# Designing an antibody Fv against a bacterial acylphosphatase

The target was a bacterial acylphosphatase, a small enzyme that hydrolyses acyl phosphates. The binding site covered one face of a helix, the neighbouring strands and nearby loops. All structures and binding effects described here were predicted by computation, and none was measured.

Target sequence: MPSIKRIHLIIHGIVQGVNFRFSTRQKALSLGLKGWVRNKKDGSVEAVAEGSEEAISEFIKWCNIGPEMANVTKVQIKEVTASSMLGKFSIEF

Starting Fv, heavy-chain and light-chain variable domains: VH: DVQLVESGGGLVQPGGSRKLSCAASGFTFLFYSMHWVRQAPEKGLEWVAYINQIGNQKYYADTVKGRFTISRDNPKNTLFLQMTSLRSEDTAMYYCARLKYYVNYYIDAFDVWGAGTTVTVSS VL: DIQLTQSPASLAVSLGQRVTISCRASESLLSSGYDSLQWYQQKPGQPPKLLIYAASKLESGVPARFSGSGSGTDFSLNIHPVEEDDIAMYFCQQLEFNTATFGGGTKLEIK

In silico complex, binder last:
């Protein structure tokens, strides 16, 4: 049985106003991930993603690159305990 | 058990090269940015290099820039430091360190260190 | 580049006494309400071990006789009561973005 992983991410750089959240949602849906993505007041993008280790690995690779207009400079990641249910990957405000 | 184990140190001549390895176990290696930190004999700690989770961002201390290359092999859970044009001042214990993100405080710290491997640059 | 200045460089105290180690940063480390200032302990022959993160937060498993204080540019590590197991070098460290700077270290001995 593949293990389910949940991660919390903070993505820094030129990451707001560059379609980051929408592109991230599209990537997460293609990977079958649950969770969400949102902009933070400090200019970073925050996400929570849950799925197989393989899907999470691909998601981390995506988050370190981002869409064409983005410039990702740092990704902070913490593995978290799956304590609450997550739905279909969404953009949160 | 979370563990980092360095290897590849030893005696090398000035101008020589050496590649250090750091084997990670007990955690999901891809989730972490990694660093090298060194300590010359009877001296303090000096940060050396950084690599992000996928290896597409790297930073170096000015003292090693252009001579050292940090890299990682995520399938093998291994971090590397390729050192070239070695000088006597590069003589040190080299540690690899895991960067942990403390989400409630918005800061990073080195929560796990290896035991280190010694590089000695001498004629 | 941020510079960290530790003081004193060394000290010797009796068991049970209080030790205060100072770390001064060349510019403020405060960001988003927290300071990115860490303290590490390095016992003889061992790698560094994280004691304090975010200036004052105790890492899991670290005894409560260690504490950190300060904000902005001036920080302190306090050890009370000092035990024989505390013979070590102590380093402050800042981590800005993806790079780190260490203080020069403080050697603690028991007299």
């Amino acid at each position: 049985m593949p293990s389910i992983k949940r991660i919390h991410l903070i993505i820094h750089g030129i990451v707001q106003g560059v379609n980051f959240r929408f592109s991230t949602r599209q990537k997460a849906l293609s990977l079958g991930l649950k969770g969400w993505v949102r902009n933070k007041k400090d200019g970073s993008v925050e996400a929570v993603a849950e799925g197989s280790e393989e899907a999470i690995s691909e998601f981390i690779k995506w988050c370190n690159i981002g869409p064409e207009m983005a410039n990702v400079t740092k990704v902070q990641i913490k593995e978290v305990t799956a304590s609450s249910m997550l739905g279909k990957f969404s953009i949160e405000f | 058990d979370v563990q980092l184990v360095e290897s590849g140190g030893g005696l090398v001549q000035p101008g020589g090269s050496r590649k250090l390895s750091c084997a990670a176990s007990g955690f999901t290696f891809l989730f972490y940015s990694m660093h090298w930190v060194r300590q010359a004999p009877e001296k303090g700690l000096e940060w050396v290099a950084y690599i992000n989770q996928i290896g597409n961002q790297k930073y170096y201390a000015d003292t090693v820039k252009g001579r050292f290359t940090i890299s990682r092999d995520n399938p093998k859970n291994t971090l590397f430091l390729q050192m070239t044009s070695l000088r006597s001042e590069d003589t040190a214990m080299y540690y690899c360190a895991r960067l942990k993100y403390y989400v409630n405080y918005y800061i990073d710290a080195f929560d796990v260190w290896g035991a280190g491997t010694t590089v000695t640059v001498s004629s | 580049d941020i510079q960290l200045t530790q003081s004193p460089a060394s000290l010797a105290v009796s068991l049970g006494q209080r030790v205060t180690i100072s770390c001064r940063a060349s510019e403020s480390l405060l960001s988003s309400g927290y300071d990115s200032l860490q303290w590490y302990q390095q016992k003889p022959g061992q790698p560094p071990k994280l004691l304090i993160y975010a200036a004052s937060k105790l890492e899991s498993g670290v005894p409560a006789r260690f504490s950190g204080s300060g904000s902005g540019t001036d920080f302190s590590l306090n050890i009370h009561p000092v035990e024989e197991d505390d013979i070590a070098m102590y380093f402050c460290q800042q981590l800005e973005f993806n790079t780190a700077t260490f203080g020069g270290g403080t050697k603690l001995e028991i007299k």

Residues are numbered sequentially along each chain, without a standard antibody scheme. Each round was compared with the baseline, the best design up to that point.

## Round 1: Heavy-chain N52->Y and I54->P

The variant carrying N52->Y and I54->P in CDR-H2 was predicted to bind far more weakly than the starting design. N52 had hydrogen-bonded to target N64, while I54 packed against target K61, N64 and I65. The variant could not be placed reliably on the target. A bulky tyrosine or a backbone-constraining proline may have disturbed the loop's fit to the helix. Both were discarded.

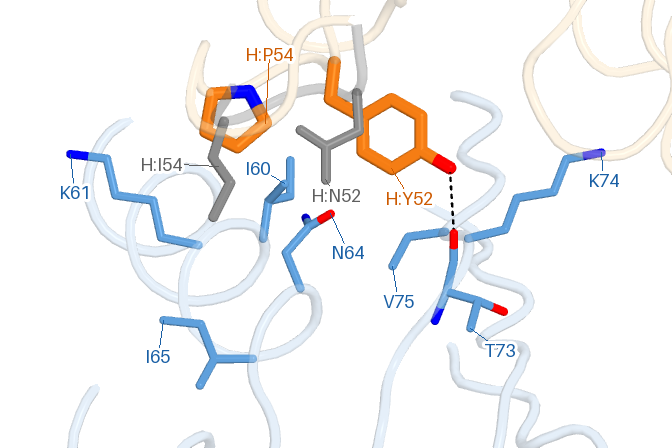
Heavy-chain N52->Y and I54->P near target K61, N64 and I65, with old side chains gray, new ones orange and target residues blue. The close-ups each come from a single predicted structure, whose polar contacts are dashed; the text counts only contacts that most of the models share.

## Round 2: Heavy-chain L30->R and D108->S, light-chain F97->K

Together, L30->R, D108->S and F97->K sharply lowered predicted affinity and were rejected. L30 in CDR-H1 had rested on target S57 and I60. D108 in CDR-H3 had formed a salt bridge with target K74 and a hydrogen bond to target Q76, and the backbone of F97 in CDR-L3 had also bonded to K74. No dependable binding mode emerged. Removing an acid and adding a lysine beside K74 was plausibly unfavorable.

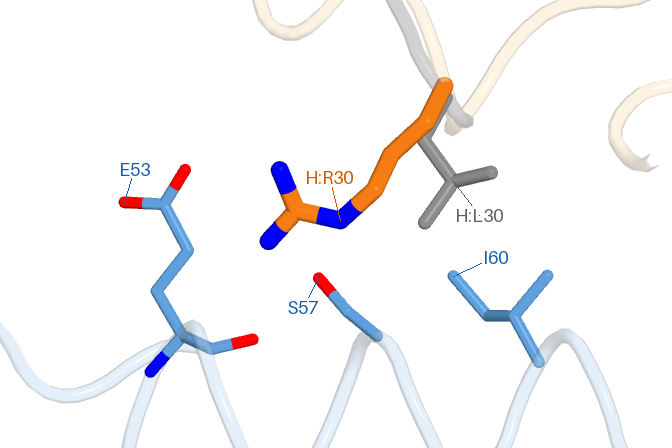
Heavy-chain L30->R, overlaid on the earlier pose, near target E53, S57 and I60.

## Round 3: Heavy-chain F31->Y and Y101->K

With F31->Y and Y101->K, predicted affinity declined steeply, so the baseline stood. F31 in CDR-H1 had packed against target I7, I56, I60 and E79, and Y101 in CDR-H3 against target I10 and Q76. The variant's position was uncertain. Both mutations brought polar groups to isoleucine surfaces, where shedding water may have been costly.

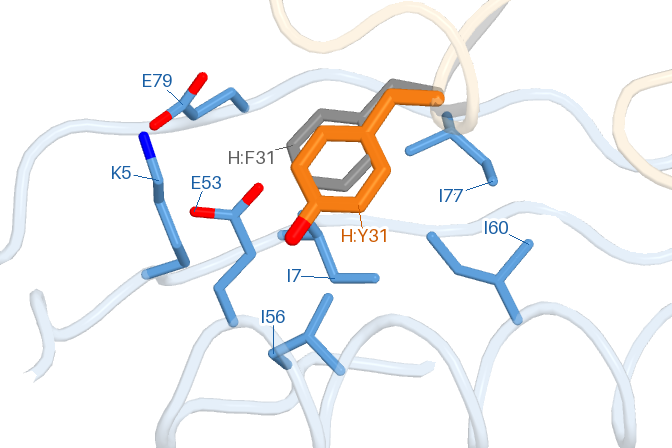
Heavy-chain F31->Y, overlaid on the earlier pose, near target I7, I56, I60 and E79.

## Round 4: Heavy-chain Q57->L, V103->I and D108->N

Set against the baseline, the Q57->L, V103->I and D108->N variant was a much weaker predicted binder and was dropped. Q57 in CDR-H2 had bonded to the backbone of target V72 and leaned on target T73, while V103 in CDR-H3 packed against target H8 and K78. No trustworthy complex was obtained. Asparagine resembles aspartate in shape but lacks its charge, so losing the bridge to target K74 was one possible cause.

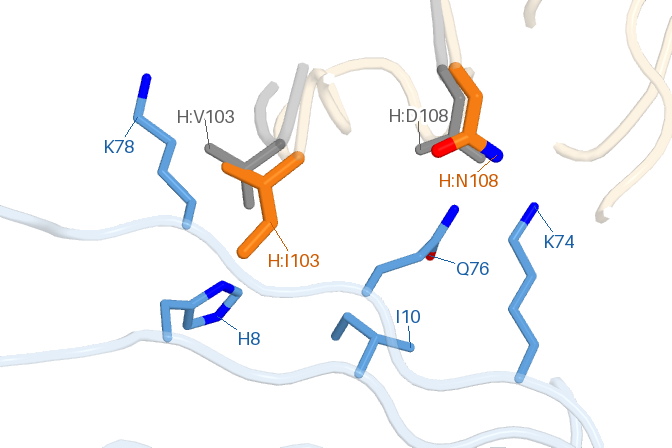
Heavy-chain V103->I and D108->N, overlaid on the earlier pose, near target H8, K74, Q76 and K78.

## Round 5: Heavy-chain L30->E and D108->S

Combining L30->E with D108->S greatly reduced predicted affinity, and neither was kept. The variant had no well-defined placement. Glutamate put a charge where leucine had covered target S57 and I60, and serine could not pair ionically with target K74. Either change could have been responsible.

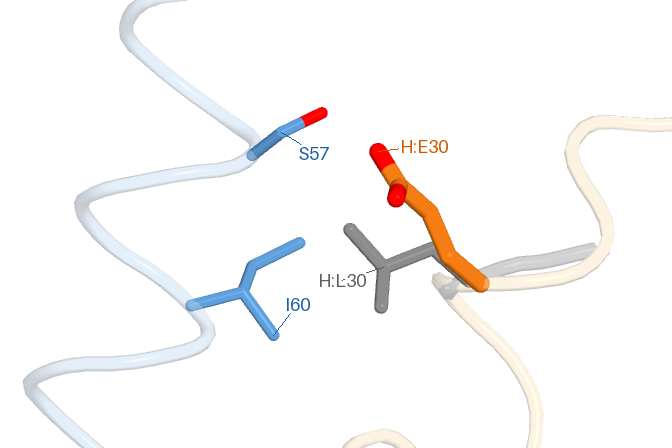
Heavy-chain L30->E, overlaid on the earlier pose, near target S57 and I60.

## Round 6: Heavy-chain F31->L and I54->L

For the F31->L and I54->L variant, predicted affinity declined, leaving the baseline in place. L54 retained isoleucine's contacts with target K61, N64 and I65. L31 only grazed target I60, I77 and E79, and no longer reached target I7 or I56. Looser packing at position 31 was the likelier explanation, although the mutations were not tested separately.

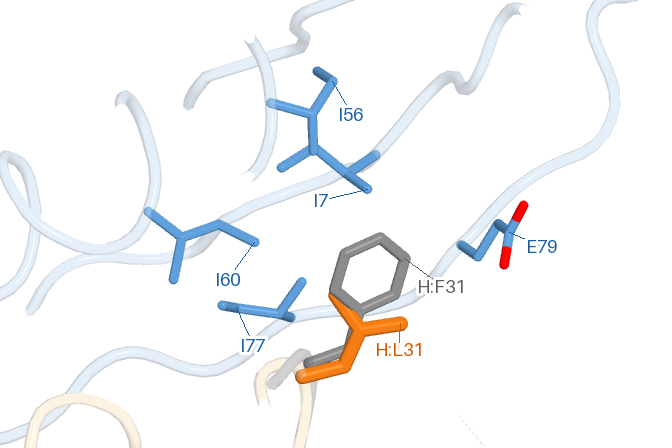
Heavy-chain F31->L near target I7, I56, I60, I77 and E79.

## Round 7: Heavy-chain Y101->F and D108->S

The Y101->F and D108->S variant was predicted to be a far weaker binder than the baseline and was set aside. Its binding mode was unresolved. Y101->F removed only a hydroxyl from the ring lying on target I10 and Q76, whereas D108->S removed the carboxylate serving target K74 and Q76, chemically the larger change.

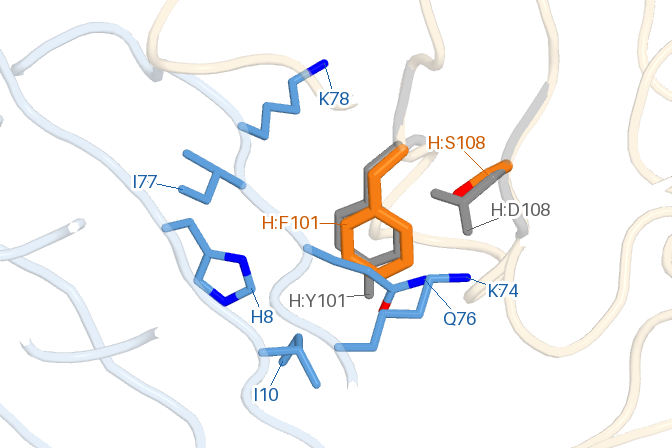
Heavy-chain Y101->F and D108->S, overlaid on the earlier pose, near target I10, K74 and Q76.

## Round 8: Heavy-chain Y101->H

Relative to the baseline, Y101->H lowered predicted affinity and was not retained. Histidine packed against target Q76 and hydrogen-bonded to it, but lost target I10. Heavy-chain Y106 picked up contacts with I10 and target K40. These gains apparently did not compensate for having a smaller, more polar ring at position 101.

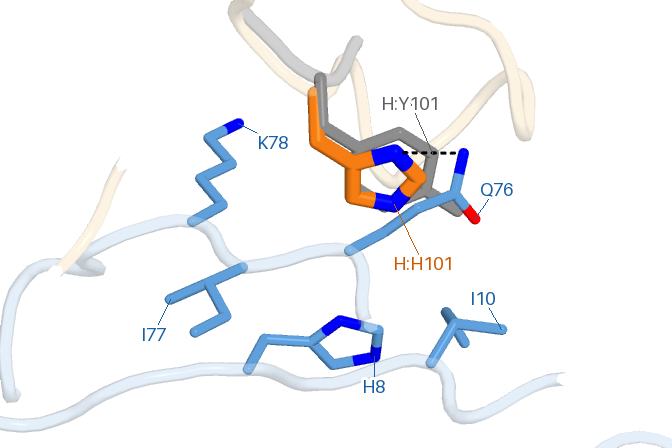
Heavy-chain Y101->H near target I10, Q76 and I77.

## Round 9: Heavy-chain L30->I and Y106->E

With L30->I and Y106->E, predicted affinity improved, and this variant became the baseline. Position 30 remained hydrophobic, now packing against target S57 and K61 instead of S57 and I60. In CDR-H3, Y106 had lacked a stable contact, but E106 formed a salt bridge with target K40. That pairing may have outweighed repulsion from nearby target D42, though the isoleucine could also have contributed.

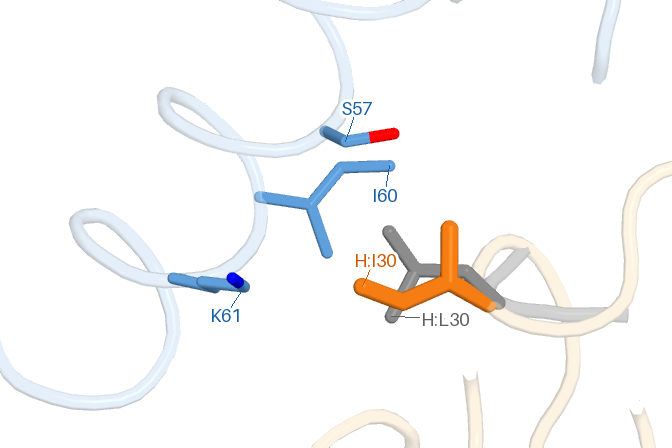
Heavy-chain L30->I near target S57, I60 and K61.

## Round 10: Heavy-chain D108->N, light-chain N98->Y

The D108->N and N98->Y variant was expected to bind much more weakly than the baseline and was rejected. N108 lost the bridge to target K74 and scarcely reached target Q76. In CDR-L3, Y98 preserved a hydrogen bond to the backbone of target T73 but gave up packing on K74. Heavy-chain N56 also lost its bond to the backbone of target N64. Leaving K74 poorly partnered probably mattered.

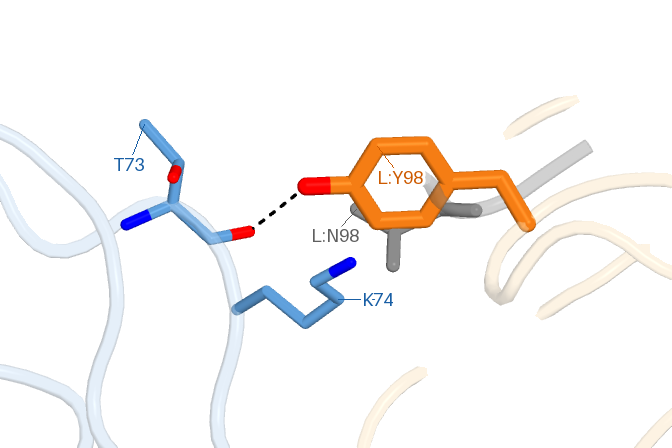
Light-chain N98->Y near target T73 and K74.

## Round 11: Heavy-chain Q53->L and I54->V

Introducing Q53->L and I54->V into CDR-H2 cut predicted affinity severely, so both were discarded. L53 still packed against target I60 and I77, and now V75, but could not reproduce glutamine's hydrogen bond to the V75 backbone. The shorter V54 traded target I65 for I60, and heavy-chain Q57 shifted its backbone partner from target V72 to T73. Hydrophobic contact seemed a poor substitute for a well-placed polar bond, although valine may have shared the blame.

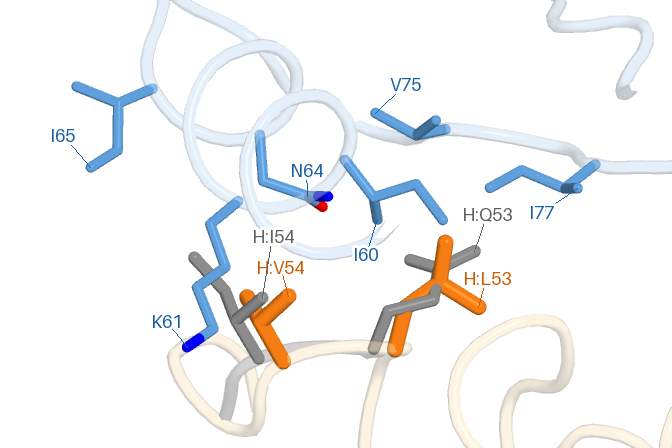
Heavy-chain Q53->L and I54->V near target I60, N64, I65, V75 and I77.

## Round 12: Heavy-chain Y101->F

For Y101->F alone, predicted affinity improved, and the mutation was carried forward. Phenylalanine packed against target I10, Q76 and I77, just as tyrosine had in the baseline. The hydroxyl thus seemed dispensable on this largely nonpolar patch. An unfavorable approach of heavy-chain K100 to target K78 also disappeared. Although the baseline had since changed, this pointed to D108->S as the problem in round 7.

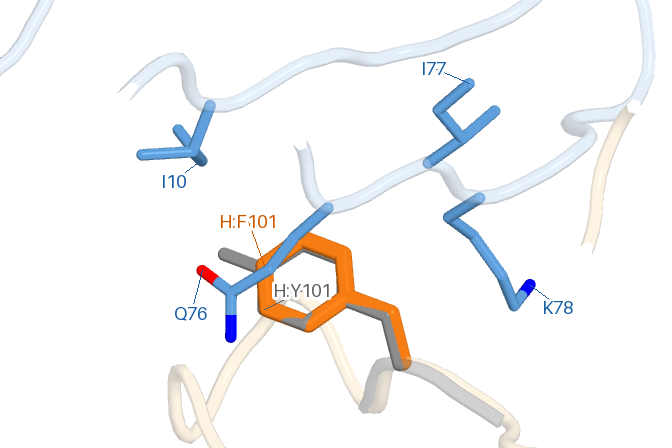
Heavy-chain Y101->F near target I10, Q76, I77 and K78.

## Round 13: Heavy-chain D108->N, light-chain F97->M

Compared with the baseline, the D108->N and F97->M variant was a far weaker predicted binder and was dropped. N108 again lost target K74 and only brushed target Q76. M97 lost the backbone hydrogen bond to K74, and light-chain N98 lost its bond to the backbone of target T73. The polar network around K74 appeared to have loosened as a whole.

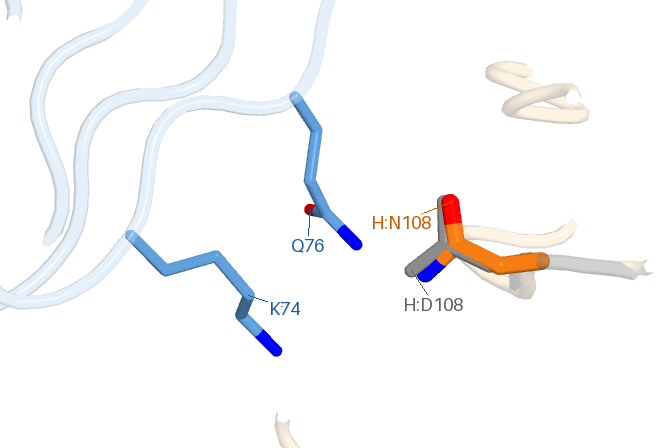
Heavy-chain D108->N near target K74 and Q76.

## Round 14: Heavy-chain F101->N, light-chain F97->Y

Together, F101->N and F97->Y lowered predicted affinity substantially, and the baseline was retained. N101 kept target Q76 and bonded to the backbone of target I77, but no longer packed against I77 or target I10. Y97 lost the backbone bond to target K74 and made no lasting contact. As with histidine, a new hydrogen bond at position 101 seemed unable to replace nonpolar packing, though the light-chain loss could also have counted.

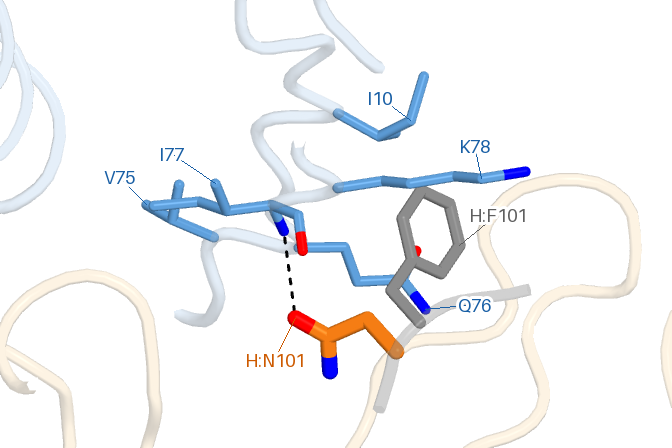
Heavy-chain F101->N near target I10, Q76 and I77.

## Round 15: Heavy-chain Q57->K and V103->L

With Q57->K and V103->L, predicted affinity rose, giving a new baseline. K57 gave up glutamine's bond to the backbone of target V72 and its packing on target T73, only skimming target N71 and V72. L103 packed against target H8 and K78, as valine had. The longer leucine may have fitted more snugly, but the contacts did not clearly explain the gain.

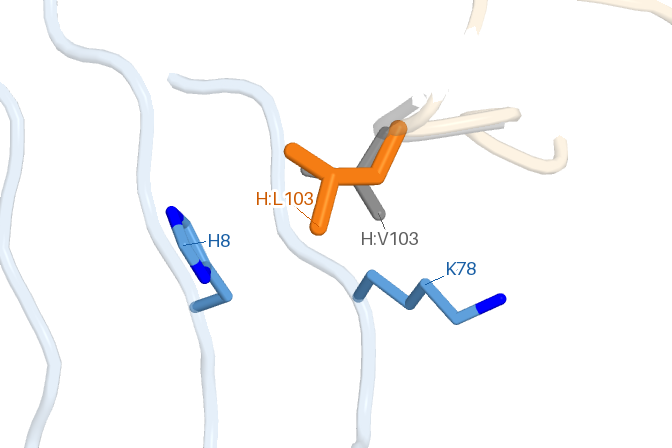
Heavy-chain V103->L near target H8 and K78.

## Round 16: Heavy-chain Y105->I

The Y105->I variant was predicted to bind more weakly than the baseline and was not kept. Neither residue at this CDR-H3 position made a persistent target contact. However, heavy-chain K100 again approached the like-charged target K78, and heavy-chain T28 lost its packing on target E53. The effect was presumably indirect, perhaps through the loop's shape.

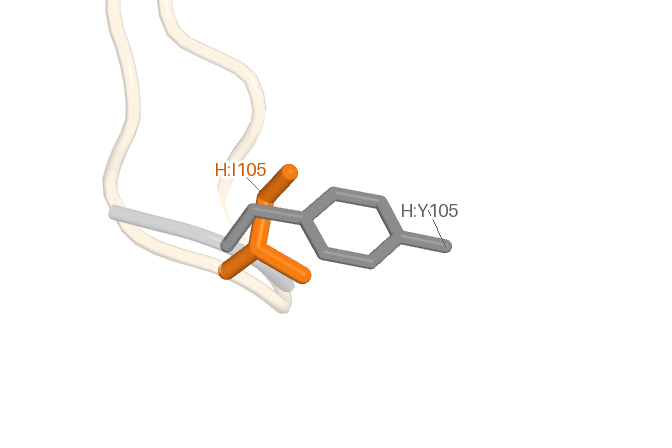
Heavy-chain Y105->I, with no target residue close enough to be drawn.

## Round 17: Heavy-chain F31->I and K100->E, light-chain S32->K

Combining F31->I, K100->E and S32->K raised predicted affinity, and all were retained. Neither K100 in CDR-H3 nor S32 in CDR-L1 had held a stable contact in the baseline. E100 now formed a salt bridge with target K78, and K32 packed against and bridged to target D42. I31 kept target I7 and E79 and gained I77, while releasing K5, I56 and I60. Heavy-chain N56 lost its bond to the backbone of target N64. Better charge matching plausibly drove the gain, but no mutation was isolated.

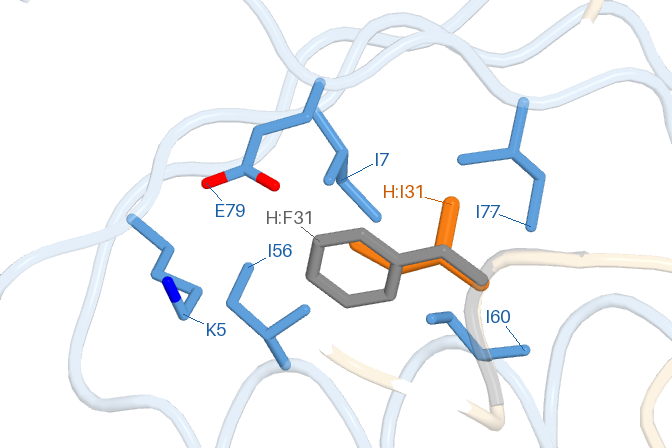
Heavy-chain F31->I near target I7, I60, I77 and E79.

## The final design

The round 17 variant was the best overall, with a confidently modelled interface and much stronger predicted binding than the start. It carried heavy-chain L30->I, F31->I, Q57->K, K100->E, Y101->F, V103->L and Y106->E, plus light-chain S32->K.

Final sequence: VH: DVQLVESGGGLVQPGGSRKLSCAASGFTFIIYSMHWVRQAPEKGLEWVAYINQIGNKKYYADTVKGRFTISRDNPKNTLFLQMTSLRSEDTAMYYCARLEFYLNYEIDAFDVWGAGTTVTVSS VL: DIQLTQSPASLAVSLGQRVTISCRASESLLSKGYDSLQWYQQKPGQPPKLLIYAASKLESGVPARFSGSGSGTDFSLNIHPVEEDDIAMYFCQQLEFNTATFGGGTKLEIK

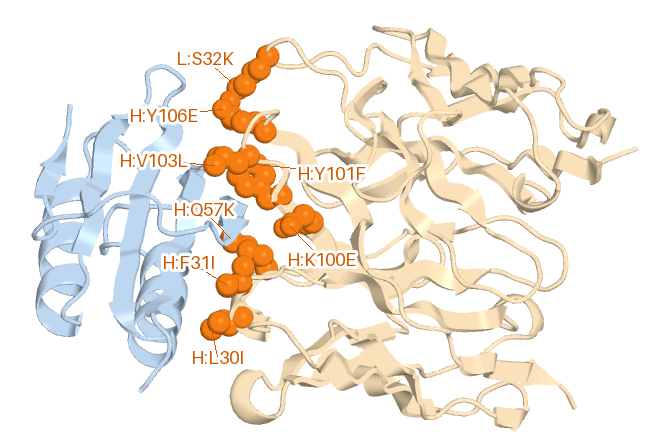
The final complex, with the target pale blue, the binder pale orange and side chains differing from the start shown as orange spheres.

## What the predictions favored for this target

The predictions favored complementary charges: heavy-chain D108, E100 and E106 opposite target K74, K78 and K40, and light-chain K32 opposite target D42. Every variant lacking D108 fared far worse, although each also carried another mutation.

They also favored nonpolar packing. Heavy-chain I30 and I54 lay along the helix, I31 met target I7 and I77, and L103 covered target H8 and K78. Phenylalanine was the best residue tried at heavy-chain position 101, over target I10, Q76 and I77. Heavy-chain N52 and Q53 supplied hydrogen bonds to target N64 and the V75 backbone.

The changes to avoid, judged mostly from combined mutations, were neutralizing heavy-chain D108, placing charges at heavy-chain 30 or smaller polar residues or lysine at 101, and disturbing heavy-chain 52 to 54 or light-chain 97 and 98. Heavy-chain Y105 was also best left in place, despite making no steady contact with the target.